Redesigning a minibinder for a chemoreceptor zinc-binding domain

The target is a chemoreceptor zinc-binding domain-containing protein from Hydrogenobacter hydrogenophilus.

Target sequence: MGNMNDKLRNMIEEIIAQHELYLKRLKFAILHRKEFQHKDCGRKGLENACHFGKKLYTEILPTLQDASDEVKRIVMEIEEFHCEFHEVSKTINPLNPLQEQVNSMKTVSLRLYQKLLQLKSLLK

Starting minibinder: NPDFENAREFFRAFRRAVEATGDKDRVRRFDIAKRLAIEDAGSPDAVDLEENASVFAEAFGIDLSKLQ

A model of the two together, with the target as the first chain:
Amino acid sequence: MGNMNDKLRNMIEEIIAQHELYLKRLKFAILHRKEFQHKDCGRKGLENACHFGKKLYTEILPTLQDASDEVKRIVMEIEEFHCEFHEVSKTINPLNPLQEQVNSMKTVSLRLYQKLLQLKSLLK
Amino acid sequence: NPDFENAREFFRAFRRAVEATGDKDRVRRFDIAKRLAIEDAGSPDAVDLEENASVFAEAFGIDLSKLQ
Repeated sequence: MGNMNDKLRNMIEEIIAQHELYLKRLKFAILHRKEFQHKDCGRKGLENACHFGKKLYTEILPTLQDASDEVKRIVMEIEEFHCEFHEVSKTINPLNPLQEQVNSMKTVSLRLYQKLLQLKSLLK
Repeated sequence: NPDFENAREFFRAFRRAVEATGDKDRVRRFDIAKRLAIEDAGSPDAVDLEENASVFAEAFGIDLSKLQ
């Protein structure tokens, strides 16, 4: 059995990959003017949640009960930025995208990435 | 345009290009992303090659013209 930091670090790599895939699929839809099925962050239910949200609420958050206060705080910030990403990105109609919407999505995505990397560094 | 018979051939060639970067975290993230793309499609044969080649090239910073 790996230690708790290794387990959490692996789950962080999972959600980084999941967010990257979702973001690039949405960018592909924008570039090619294709319909895109927006997902929710999962905070209010998992029925239409993205993979990131499903892993966050069903696996990551439940395993944090014994984590340090610093780790818990950073994960809660990740949860907030992730849900903000979905609130912003769902405003985008890829058939008629507005540059302001795309820019807002990119800004929130960068903040989310920065927090994921901060957490990964803390966990070694 | 990618010149691959199927998604399996594409992912194999793409993985070699990601490995060539020397970034082990990037290789791990590629393996995760490949698994998710296959799961979302339902099978390796159902993966949309044109879409996923573009998506993966951008996500991993790989020039598709250099795949072989």

All structures and binding effects here are computed predictions, untested by experiment.

Problem: Is D25A+E51A predicted to bind more strongly than the starting design?

Solution: No, far more weakly. Alanines remove binder Asp25's salt bridge to target Lys120 and trim binder Glu51, which rests on target Phe28. The mutant finds no reliable binding position, and either loss could be responsible. The starting design remains the baseline until a mutant beats it.

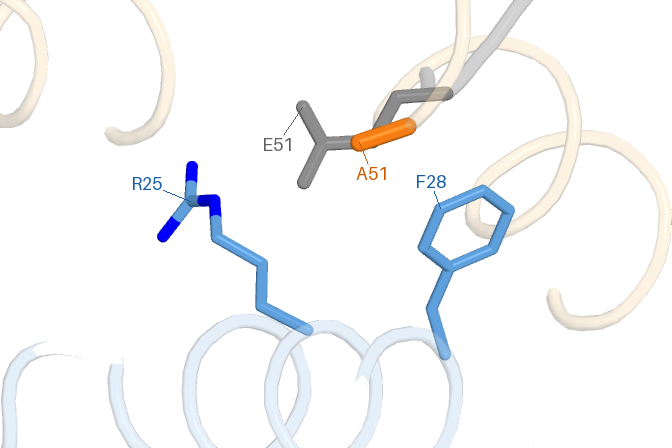
E51A near target Arg25 and Phe28, with the old side chain gray, the new one orange and target residues blue. The close-ups each come from a single predicted structure, whose polar contacts are dashed; a bond that most other predictions lack is treated as absent in the text.

Problem: Good or bad for predicted binding: A37G+D40L?

Solution: Very bad, with no convincing complex. Both sit in the binder's second helix. Leucine cannot reproduce Asp40's salt bridge to target Arg25 or hydrogen bond to target His51, and glycine may loosen the helix.

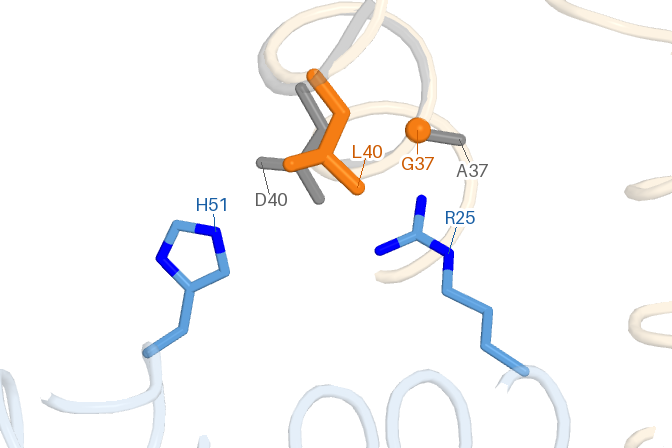
D40L and A37G overlaid on the earlier pose, with target Arg25 and His51.

Problem: Before I order V55I+E58I, is it expected to hurt binding?

Solution: Yes, badly. In the binder's third helix, Val55 nestles against target Lys24, Arg25 and Phe28, while Glu58 pairs with target Lys27. The isoleucines add bulk at 55 and remove the charge at 58, either of which might explain why placement becomes uncertain.

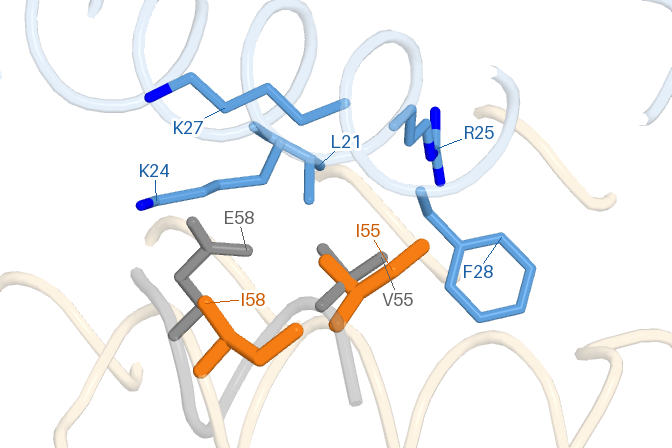
V55I and E58I with target Leu21, Lys24, Arg25, Lys27 and Phe28.

Problem: Is F56L+E58N a stronger or weaker binder in the model?

Solution: Much weaker, with no dependable pose. Neutral asparagine cannot keep the salt bridge to target Lys27. Binder Phe56 only grazes target Leu21, but it might support the binder's own fold.

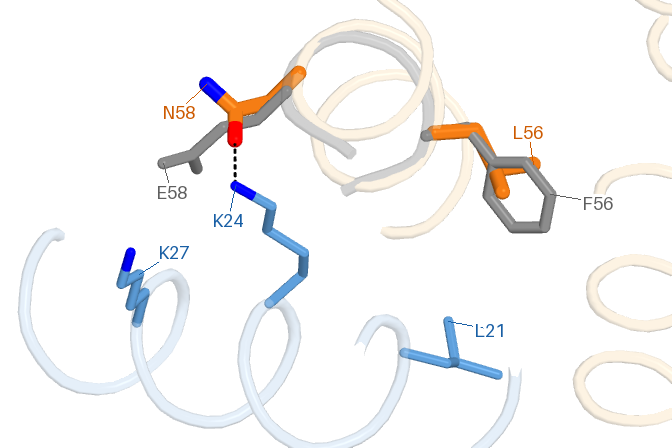
E58N and F56L with target Leu21, Lys24 and Lys27.

Problem: Is K34R+L36Q predicted to bind more strongly?

Solution: Yes, and it becomes the baseline. Binder Leu36 lies against target Gln18, Leu21 and His51. Glutamine keeps the latter two contacts and adds a hydrogen bond to His51, plausibly suiting this partly polar patch. Binder Phe56 settles onto Leu21, though binder Arg35 loses its salt bridge to target Glu14. Position 34 makes no lasting contact either way, but an indirect contribution remains possible.

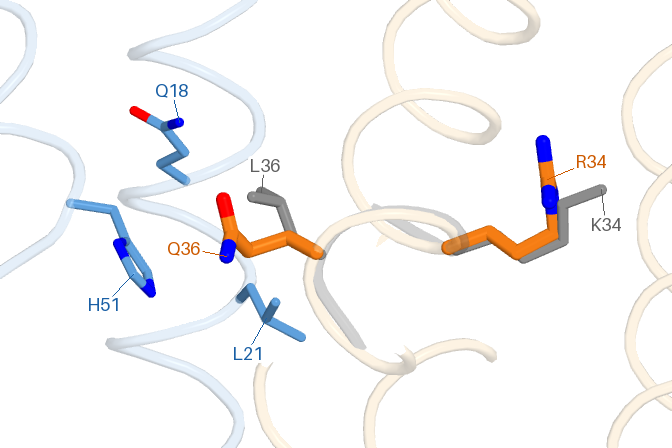
L36Q and K34R with target Gln18, Leu21 and His51.

Problem: Does D25E+Q36L retain less predicted affinity than the baseline?

Solution: Yes, far less. Restoring leucine forfeits the hydrogen bond to target His51, while glutamate lengthens a side chain that pairs with target Arg9 and Lys120. Since the starting design docks with Leu36, that lost bond hardly explains why this mutant has no clear pose.

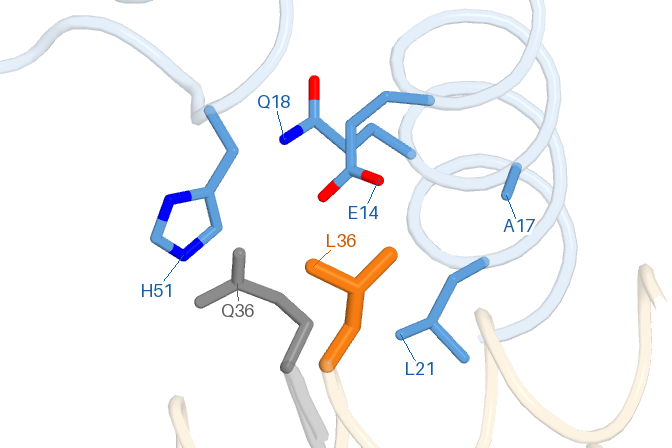
Q36L with target Glu14, Ala17, Gln18, Leu21 and His51.

Problem: Is R29T+F56Y a stronger binder in the model?

Solution: No, much weaker, and it docks differently. Binder Arg29 pairs with target Glu13 and leans on Ile16, whereas the short threonine hydrogen-bonds to target Glu14 and, through backbone, Gln18. Tyr56 still touches target Leu21. Losing arginine's reach and charge may matter, though tyrosine cannot be cleared.

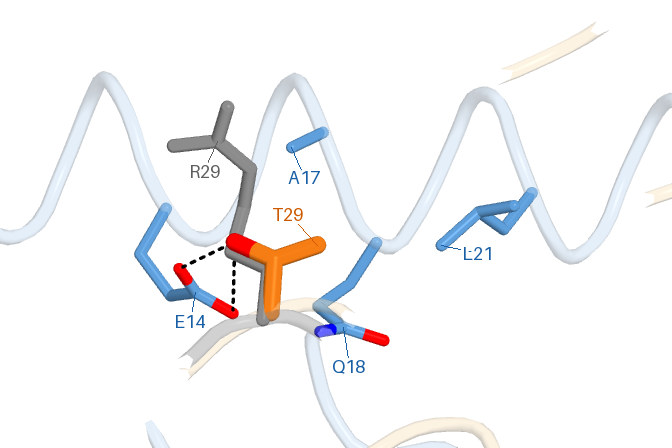
R29T with target Glu14, Ala17, Gln18 and Leu21, the old binder overlaid on the new pose.

Problem: Good or bad for computed binding: D40E+E51L?

Solution: Very bad, leaving no trustworthy pose. Glutamate keeps the charge at binder position 40, but its extra carbon may misalign the bonds to target Arg25 and His51. Leucine could suit target Phe28, yet removes an acid from basic surroundings.

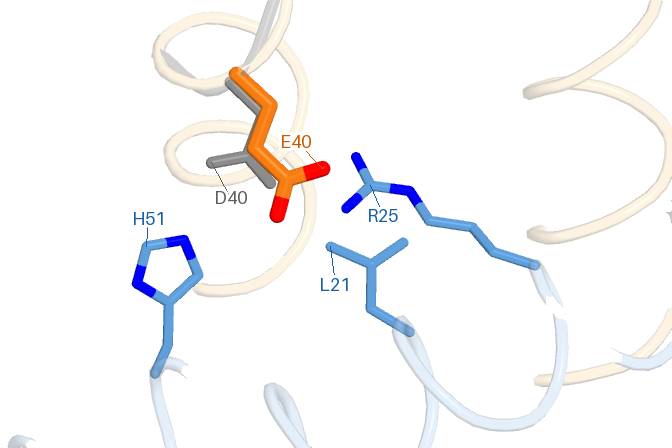
D40E overlaid on the earlier pose, with target Leu21, Arg25 and His51.

Problem: Before I order A37V+E51Y, does the model say it hurts binding?

Solution: Yes, severely, and docking is unresolved. Binder Ala37 just brushes target Leu21 and Arg25, so branched valine may crowd them. Tyrosine swaps the acid beside target Phe28 for a bulky ring, another possible cause.

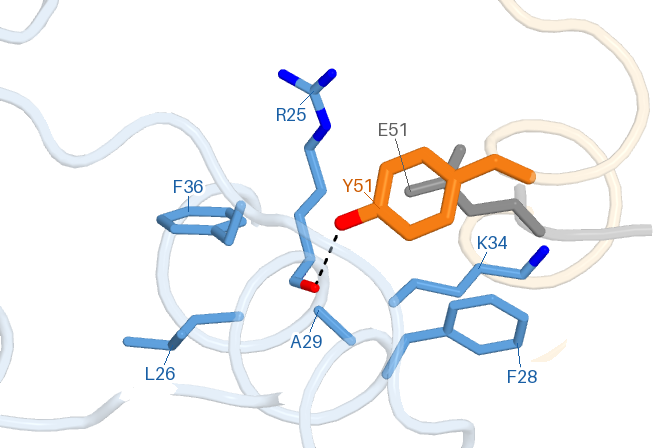
E51Y with target Arg25, Phe28 and their neighbors.

Problem: Is D25Q+E58Y predicted to be stronger or weaker?

Solution: Weaker. Binder Tyr58 spreads across target Lys24, Lys27, Phe28 and Leu31 but gives up the Lys27 salt bridge. Gln25 loses the bridges to target Arg9 and Lys120, and binder Arg29 switches from target Glu13 to Glu20. The added packing and new polar contacts elsewhere apparently fail to compensate.

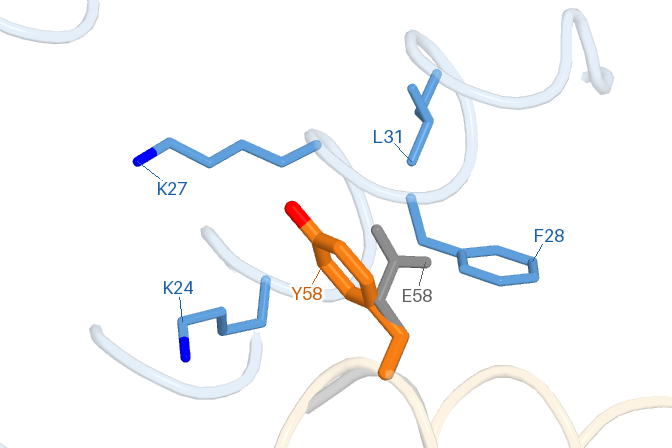
E58Y with target Lys24, Lys27, Phe28 and Leu31, the old binder overlaid on the new pose.

Problem: Is D40H+F56Y predicted to bind more strongly?

Solution: No, far more weakly, without a credible pose. Histidine lacks the negative charge that binder Asp40 offers target Arg25. Tyrosine again adds a hydroxyl near target Leu21, so either replacement could be at fault.

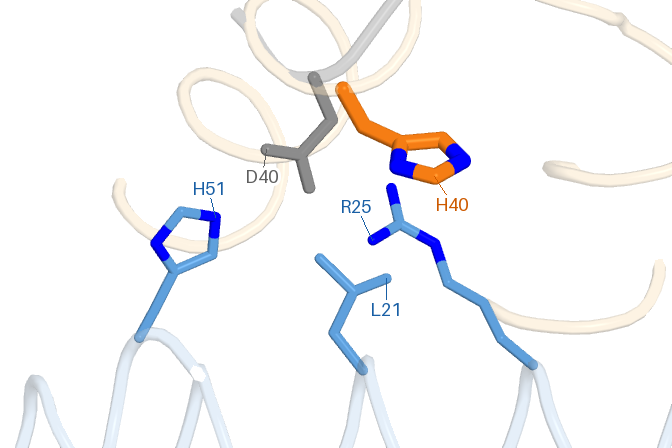
D40H overlaid on the earlier pose, with target Leu21, Arg25 and His51.

Problem: Does K24P+E58D retain less predicted affinity?

Solution: No, it holds more and becomes the baseline. The shorter binder Asp58 pairs with target Lys24 instead of Lys27. As the pose shifts, binder Glu51 and Asn52 engage target Arg25, while binder Asp25 lets go of target Lys120. Binder position 24 stays off the interface, though proline may stiffen the start of the second helix. Either replacement could drive the gain.

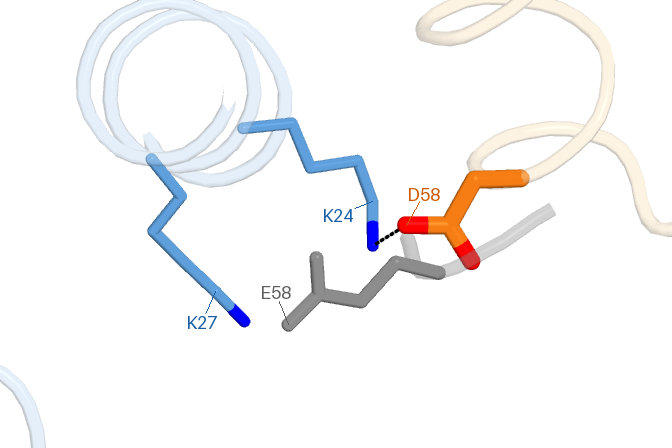
E58D with target Lys24 and Lys27.

Problem: Is V55T+F56I a stronger binder in the model?

Solution: No, much weaker, with no settled pose. Threonine puts a hydroxyl where binder Val55 lies along target Lys24 and Arg25. Isoleucine removes a ring that scarcely reaches the target but may brace the binder.

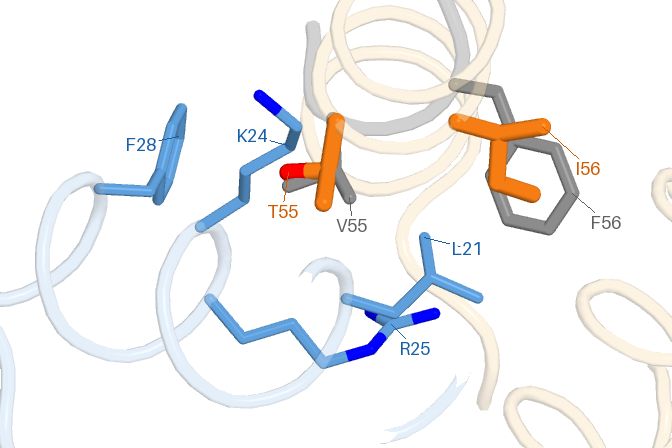
V55T and F56I overlaid on the earlier pose, with target Leu21, Lys24, Arg25 and Phe28.

Problem: Good or bad for predicted binding: E39R+E51D?

Solution: Very bad, and placement is again uncertain. Aspartate may be too short to match binder Glu51's contacts with target Arg25 and Phe28. Reversing the charge at binder position 39 could also repel nearby target Lys54.

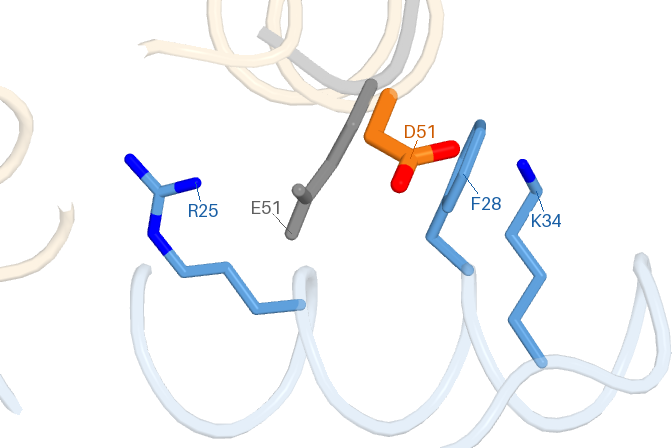
E51D overlaid on the earlier pose, with target Arg25, Phe28 and Lys34.

Problem: Before I order R26M+A33M, is it expected to hurt binding?

Solution: No, it helps greatly and becomes the baseline. Binder Ala33 hardly reaches target Leu21, whereas flexible, nonpolar methionine covers Ala17, Glu20 and Leu21. The pose shifts, restoring binder Arg28's hydrogen bond to target Asn10 and Arg29's packing on target Ile16, while several polar links to target Lys24 and Arg25 disappear. Filling a gap is the likely benefit, although Met26, which has no stable contact, may contribute.

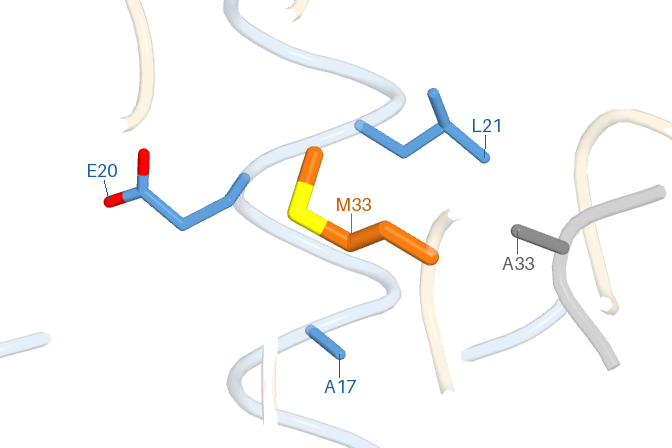
A33M with target Ala17, Glu20 and Leu21.

Problem: Is D25E+R35K predicted to be stronger or weaker?

Solution: Neither, it is about on par, and the baseline stays. Binder Glu25 gains a salt bridge to target Lys120 while remaining near the like-charged Glu13. Binder Lys35 loses arginine's bridge to target Glu14. The effects may cancel, or both may be small.

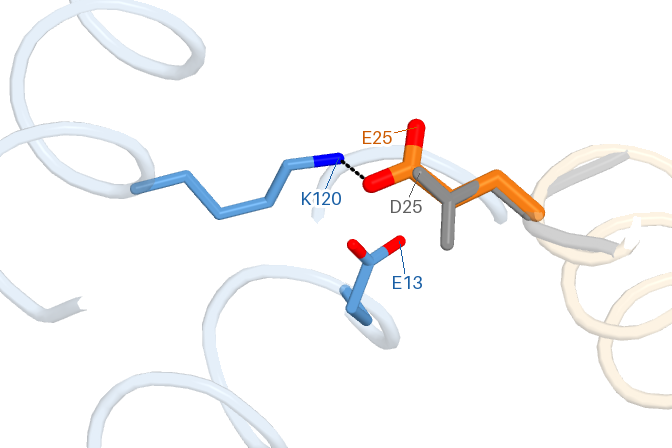
D25E with target Glu13 and Lys120.

The best design carries K24P+R26M+A33M+K34R+L36Q+E58D. It is predicted to bind far better than the start, with a confidently modeled interface.

Final minibinder: NPDFENAREFFRAFRRAVEATGDPDMVRRFDIMRRQAIEDAGSPDAVDLEENASVFADAFGIDLSKLQ

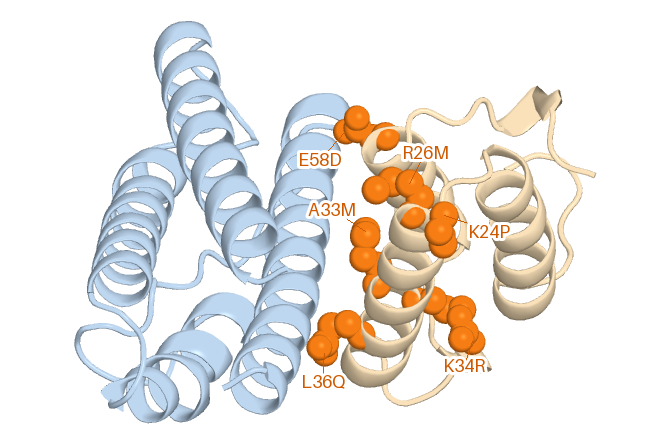
The final complex, with the target pale blue, the binder pale orange and changed side chains as orange spheres.

The predictions favor a nonpolar center with polar partners around it. Binder Ile32 and Met33 cover the target helix around Ala17, with Met33 reaching Leu21. Gln36 combines packing with hydrogen bonds to target Gln18 and His51. At one end, binder Arg28, Arg29 and Arg35 supply long side chains that meet target Asn10, Ile16 and Tyr113, and Glu14, respectively. At the other, short acids suit the basic surface: binder Asp40 pairs with target Arg25 and Asp58 with Lys27, while compact Val55 packs nearby and Glu51 rests on target Phe28.

The models argue against removing the acid at 58, shortening Arg29, or disturbing Ala37, Asp40, Glu51, Val55 and Phe56, even conservatively. Because every mutant changes two residues, these preferences remain inferences about each position.